Engineer: The target is phosphohistidine phosphatase SixA from Anaerolineae: MKLYFVRHGKAQTADGSIPDHDRQLTTDGAARMQTEARVMARLGIKPDRIYSSPRVRALQTAEIIGKAVKTPVEIREEVNFDFDMSAVKALTQGLANEAEIMFVGHNPSMEVVLHQLTGADVMMKVGSLARVDTSTPNSAQHGYLIWLIAPRVFDALAK

The starting minibinder is: MSPEERRILEGLVRAIAYMARNPERLIRYLVSLDEEGVPDEEFLRVLEKLPEPGRLAEVAREVAREVRNPSQREFLIRIAERLERAAARRQ

In silico complex, binder last:
Amino acid sequence: MKLYFVRHGKAQTADGSIPDHDRQLTTDGAARMQTEARVMARLGIKPDRIYSSPRVRALQTAEIIGKAVKTPVEIREEVNFDFDMSAVKALTQGLANEAEIMFVGHNPSMEVVLHQLTGADVMMKVGSLARVDTSTPNSAQHGYLIWLIAPRVFDALAK
Amino acid sequence: MSPEERRILEGLVRAIAYMARNPERLIRYLVSLDEEGVPDEEFLRVLEKLPEPGRLAEVAREVAREVRNPSQREFLIRIAERLERAAARRQ
């Protein structure tokens, strides 16, 4: 399987003025995610599934990507802040070995899952994309970190 | 606290505990949060409850000496002070 991990784009400051669930992408954060999503489409990234955290900033990120790569987004509570290896197993269960799955969510859980899959200490900035290839999605022994694409790399790839 | 909020907090606690196996990595993660926003008070309270908060504070001060950004340095010093107070409460 190819597993894609996206940390949501830049969101409104967490200053307590709105519930954290409802924090949205900033105008700049949404614009940057649109640029990144076009680059993802040019790279041939077309997941079979896009699973998003229900938090608004993650869902907005996922919908921007899903539009560009022509994959529908599905909201899954398992991709929230408590995303873990059991969630990866549950959300990939029964899918083909060649399936391509994208998770759109949050830190620190994404960095923890990436370390558990690959042994790598990955720094996931907002808007970063990681790709992990594995034959068994919940096996820490066989996950290979193929890509870590930071926002700066996306900027360089965009015209 | 709703069952959803409790589940999320417990998941966050597990993630932080996992990252705390490498204190420098946890502290550097917090620096990246400051670049994108300040962690909420619940997250900071979880840090205070970790084993050996005094050791985490020492690492925070060590990382603070390495960072070039004054705002990040000040943030790390505030984190270290919180953790030192937590360590003192356990003695």

Analyst: All structures and outcomes here are computed predictions of the interface, not measurements.

Engineer: Take I8A/L9M, in the binder's first helix. I8 rests against target N80 and F81, while L9 has no steady contact. Is this design a predicted improvement over the starting sequence?

Analyst: Yes, a predicted improvement, and it becomes the parent sequence. A8 and M9 both touch target F81, and binder E5 gains a salt bridge to target R55, though binder M19 leaves target V112. A smaller side chain beside a flexible, nonpolar one may fit F81 better, but neither edit can take the credit alone.

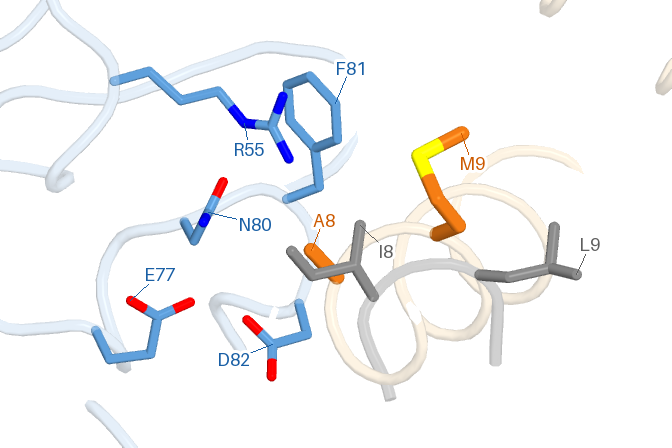
I8A/L9M by target R55, E77, N80, F81 and D82, with old side chains gray, new ones orange and target residues blue. Each close-up shows one of several predicted models, with close polar atoms joined by dashes; the description keeps to bonds found in a majority of the models.

Engineer: Binder R7, in the same helix, forms a salt bridge with target D82. Does R7A tend to improve or spoil predicted binding?

Analyst: It seems to do neither, so the parent sequence stays. Alanine only grazes D82, which suggests the salt bridge is dispensable.

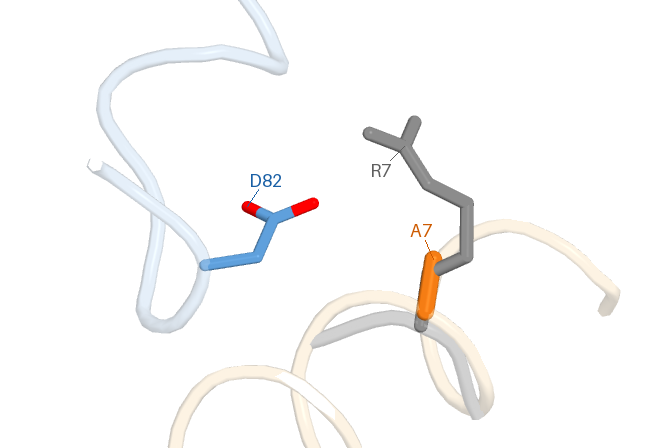
Binder edit R7A beside target D82.

Engineer: Binder E5 pairs with target R55, and G11, further along the helix, just brushes target F81 and D82. Does E5D/G11A gain or lose predicted affinity?

Analyst: It loses predicted affinity. The shorter D5 has no steady contact, and binder E4 takes over R55. A11 presses on F81 and D82, while binder M9 leaves F81 and M19 leaves target P108. Lost reach at position 5 or crowding at 11 could each be responsible.

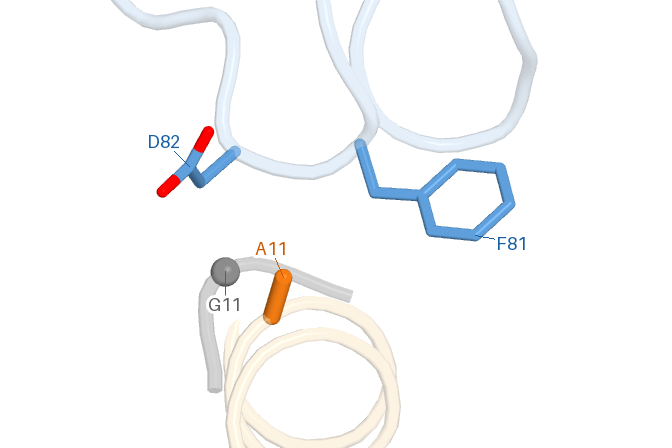
G11A, from E5D/G11A, beside target F81 and D82.

Engineer: Besides E5 and its salt bridge, the first helix has Y18, which lies against target V112, H115 and Q116 and hydrogen-bonds to H115. Would E5T/Y18R be expected to lose grip?

Analyst: Yes, its predicted grip loosens greatly, and the binder has no reliable placement to read contacts from. Threonine removes a negative charge and arginine replaces an aromatic ring, so either loss might matter.

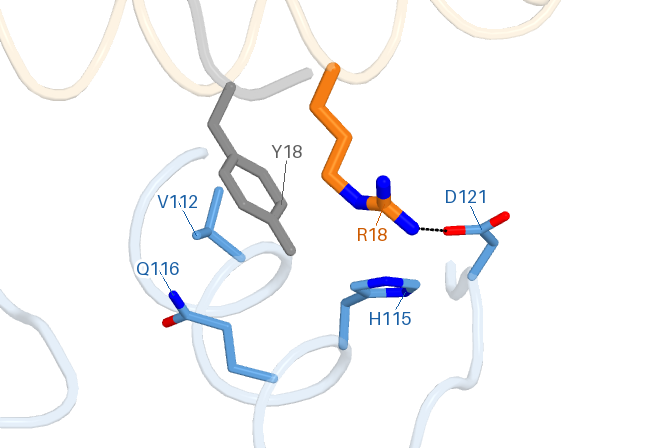
Y18R, from E5T/Y18R, with target V112, H115, Q116 and D121.

Engineer: E36, in a binder loop, forms a salt bridge with target R7 and touches target V126. Is E36S a predicted improvement over the parent sequence?

Analyst: No, it's predicted to be on par, and isn't kept. Serine makes no lasting contact, so the glutamate appears to add little in this design.

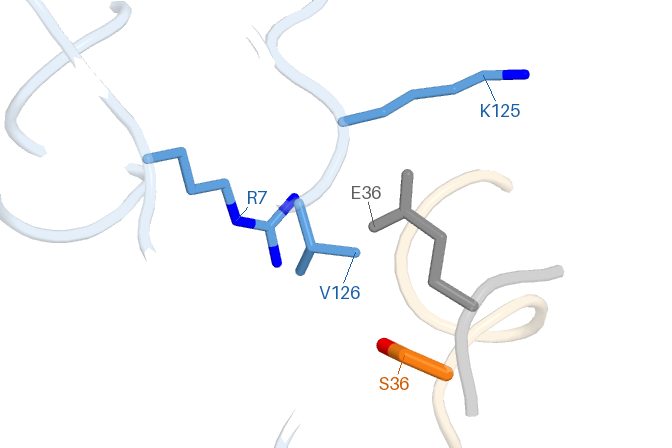
E36S near target R7, K125 and V126.

Engineer: Binder A15, in the first helix, sits against target P108 and S109. Does A15Q improve or spoil modelled binding?

Analyst: It tends to spoil it in the prediction. Glutamine hydrogen-bonds to the target backbone at F81, F83 and S109 and touches P108, S109 and V112. Binder M19 regains V112, but M9 loses F81. A large polar group in this snug spot may cost more in fit and lost water than its hydrogen bonds repay.

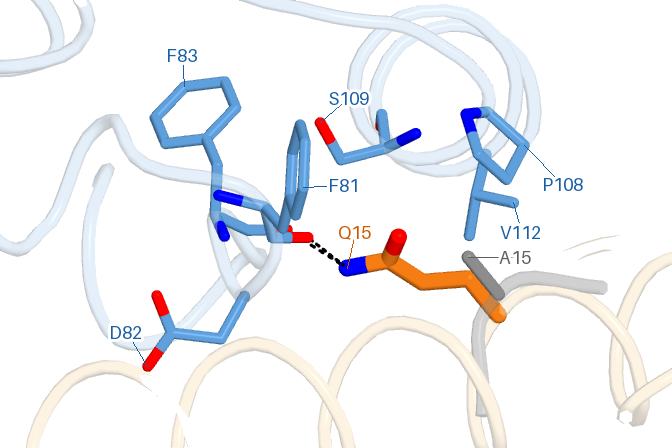
A15Q among target F81, D82, F83, P108, S109 and V112.

Engineer: What about E5Y, replacing the binder glutamate that pairs with target R55? Does it gain or lose predicted affinity?

Analyst: It loses a great deal of predicted affinity, and no dependable bound arrangement emerges. With position 5 changed alone, the likely causes are the lost charge pair or the ring's bulk. The aspartate and threonine designs are consistent with a need for a long acidic side chain, though each carries a second edit.

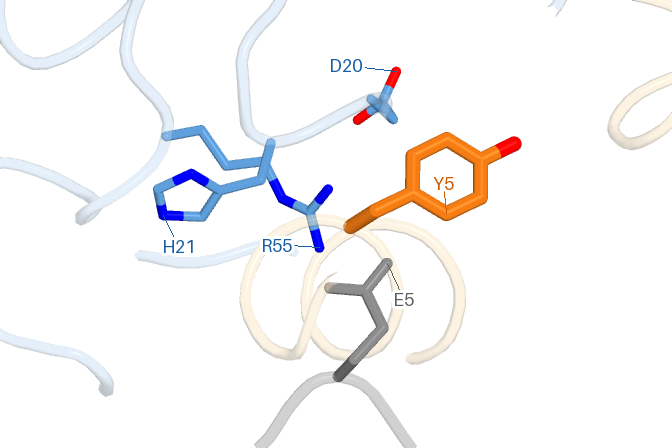
E5Y laid onto the parent sequence's pose, with target D20, H21 and R55.

Engineer: R25, in the binder's second helix, forms a salt bridge with target E111, touches D121 and hydrogen-bonds to the V122 backbone. Would R25M loosen the predicted grip?

Analyst: No, the predicted grip stays about the same, and the parent sequence stands. Methionine lies against E111 and D121, while binder R21 picks up a salt bridge to D121 and a hydrogen bond to target H115. That neighboring arginine may compensate.

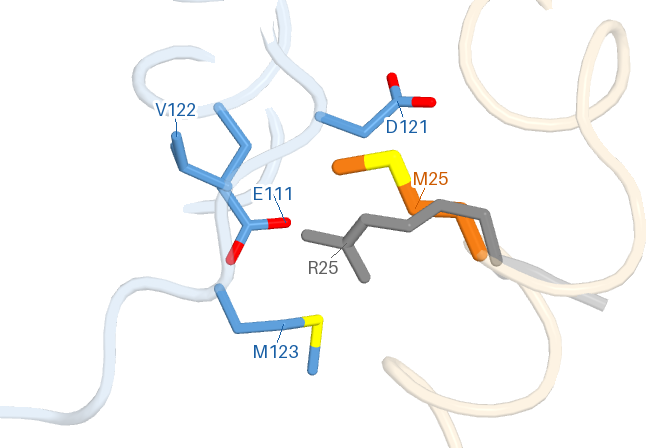
R25M with target E111, D121, V122 and M123.

Engineer: L33, in the binder loop, makes only glancing contact with target R7. Is L33E a predicted improvement?

Analyst: Yes, the prediction improves, and this becomes the parent sequence. E33 forms a salt bridge with target R7. An acid probably suits that positive neighbor better than a leucine that hardly reaches it.

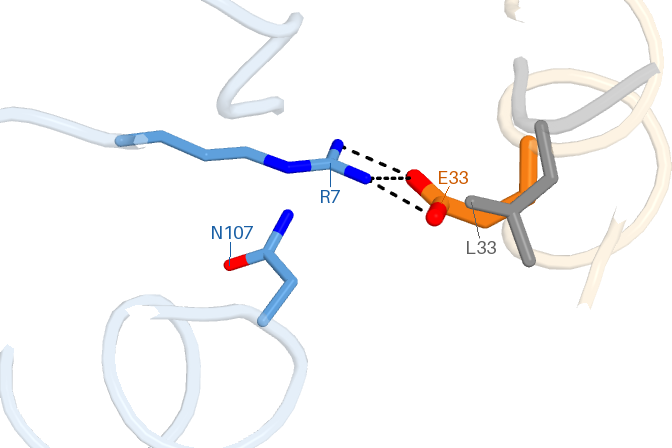
L33E near target R7 and N107.

Engineer: Binder G11 lies just within reach of target F81 and D82. Does G11Y improve or spoil predicted binding?

Analyst: It spoils predicted binding badly. Tyrosine meets target D82 and S109, and the binder shifts. Binder N22 gains a hydrogen bond to target D121, but E5 loses target R55, M9 loses F81 and A15 loses P108. The ring seems to wedge the helix out of place.

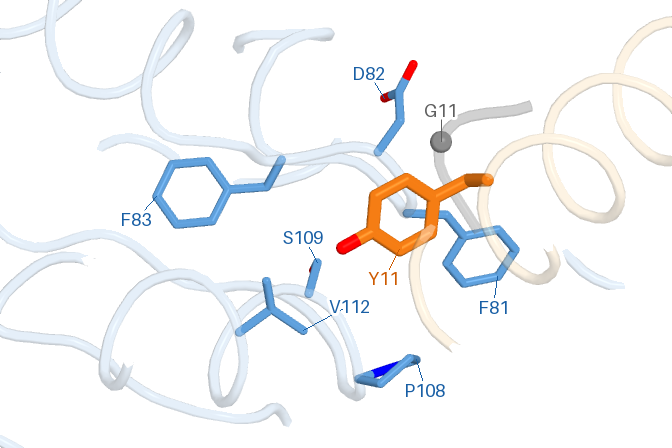
G11Y with target F81, D82, F83, P108, S109 and V112.

Engineer: Does G11M, at the same spot by target F81 and D82, gain or lose predicted affinity?

Analyst: Predicted affinity falls sharply, with no trustworthy placement of the binder. Together with the tyrosine and alanine designs, this suggests the helix passes too close to the target here to accommodate a side chain.

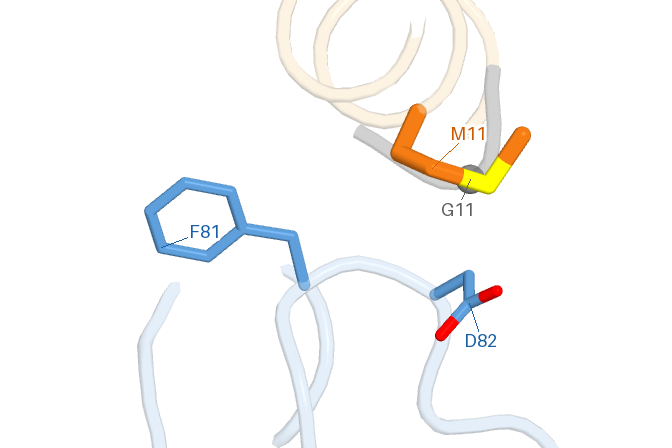
G11M beside target F81 and D82.

Engineer: F43, in the binder's third helix, rests on target P108. Would F43M be expected to lose grip?

Analyst: No, its predicted grip tightens, making it the new parent sequence. Methionine has no steady target contact, so the contacts don't explain the gain. It may let the binder's helices settle differently.

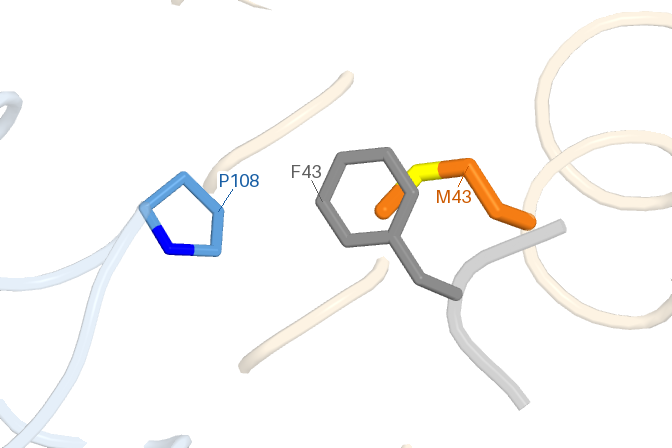
F43M near target P108.

Engineer: In the first helix, I16 touches target P108, and M19 touches P108, E111 and V112. Is I16V/M19K a predicted improvement?

Analyst: No, it's a predicted step backward. V16 scarcely reaches P108. K19 keeps P108 and forms a salt bridge with E111 but gives up V112, while binder R25 loses its own bridge to E111. Binder A15 adds contact with target S109. The design may be sacrificing nonpolar packing merely to swap charge partners, though the edits can't be separated.

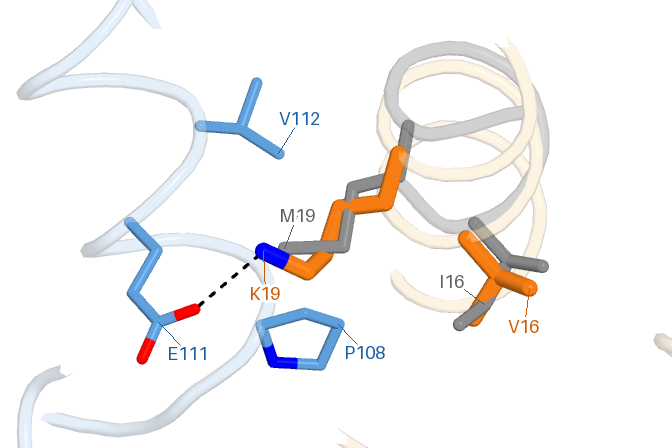
I16V/M19K with target P108, E111 and V112.

Engineer: Does I16L, changing only that binder isoleucine against target P108, improve or spoil modelled binding?

Analyst: It tends to spoil modelled binding. Leucine still touches P108, but binder R25 loses target D121 and binder Y29 loses target E111, while binder R21 engages H115 and D121. Isoleucine's particular length and branching may help position the second helix, which would also fit the valine design.

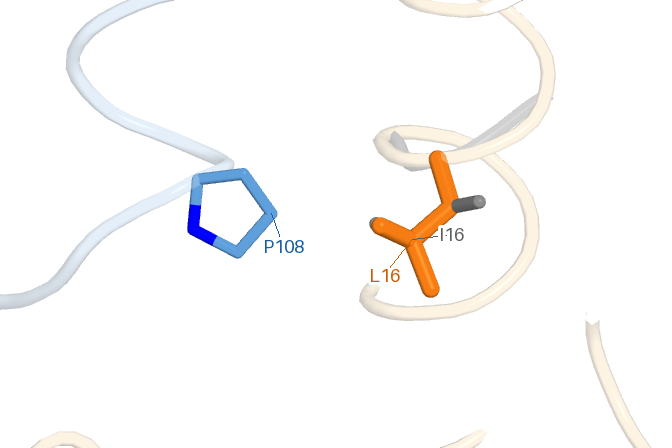
I16L beside target P108.

Engineer: Binder L12, a helical turn earlier, also lies on target P108. Does L12Y gain or lose predicted affinity?

Analyst: It gains predicted affinity and becomes the parent sequence. Tyrosine keeps P108, and aromatic rings often stack well on proline. Binder M9 loses target F81, but the loop's E35 gains a salt bridge to target K10, a backbone hydrogen bond with R23 and contact with V126. Part of the benefit may therefore be indirect.

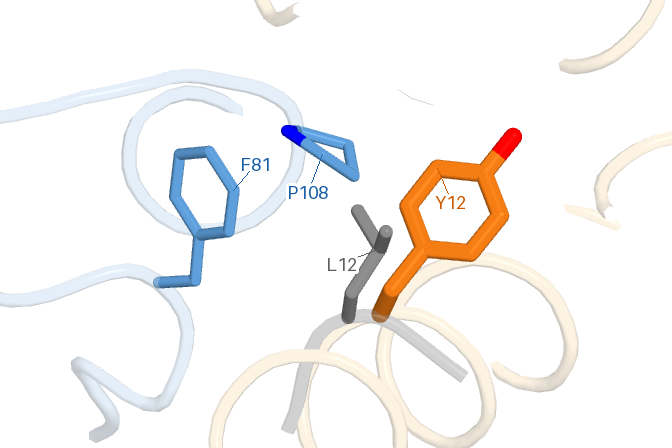
L12Y with target F81 and P108.

Engineer: Binder Y18 still covers target V112, H115 and Q116, with its hydrogen bond to H115. Would Y18H loosen the predicted grip?

Analyst: Yes, the predicted grip loosens. Histidine retains only V112, and new contacts from binder M9 to target F81 and I16 to P108 don't make up for it. Tyrosine's larger ring and hydroxyl seem needed to span this patch, which is consistent with the arginine design.

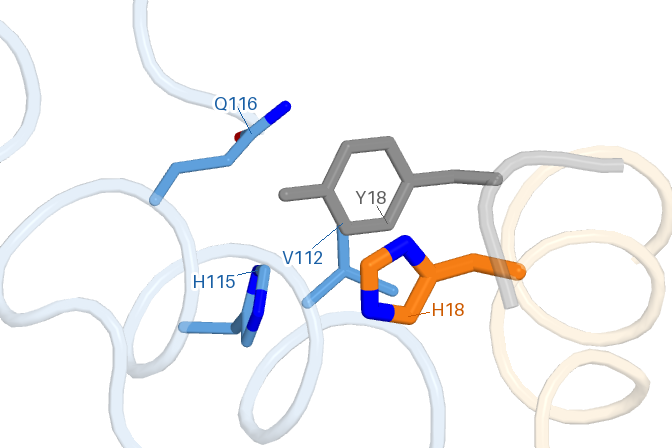
Y18H with target V112, H115 and Q116.

Engineer: Which design is best overall?

Analyst: The one carrying I8A/L9M/L12Y/L33E/F43M, predicted to bind far better than the start, with a confidently modelled interface: MSPEERRAMEGYVRAIAYMARNPERLIRYLVSEDEEGVPDEEMLRVLEKLPEPGRLAEVAREVAREVRNPSQREFLIRIAERLERAAARRQ

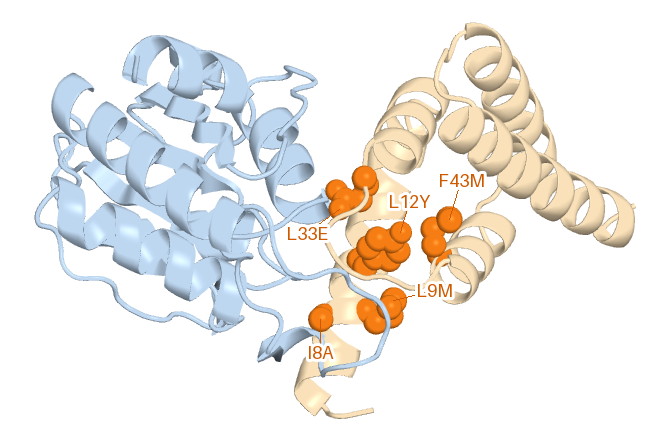
The final complex, with the target pale blue, the binder pale orange and side chains that differ from the start as orange spheres.

Engineer: What does this target want from a binder?

Analyst: The predictions favor a first helix fitted closely over target F81, P108 and V112. On the binder, that means glycine at 11, small alanine at 15, and tyrosines at 12, on P108, and 18, against V112, H115 and Q116. Binder M19 and Y29 add packing around P108, and isoleucine is preferred at 16. A8 with M9 is favored as a pair, and methionine at 43 helps without a steady contact.

They also favor acids in the binder loop, with E33 facing target R7 and E35 facing target K10. Glutamate is worth keeping at binder position 5, although its bridge to R55 doesn't persist in the final model. Binder R7, R25 and E36 each tolerate the one replacement tried, though E36 is more extensively engaged in the final design.

The predictions argue against bulk at binder positions 11 and 15, tyrosine at 5, histidine at 18, and trading close nonpolar fit for extra polar contacts.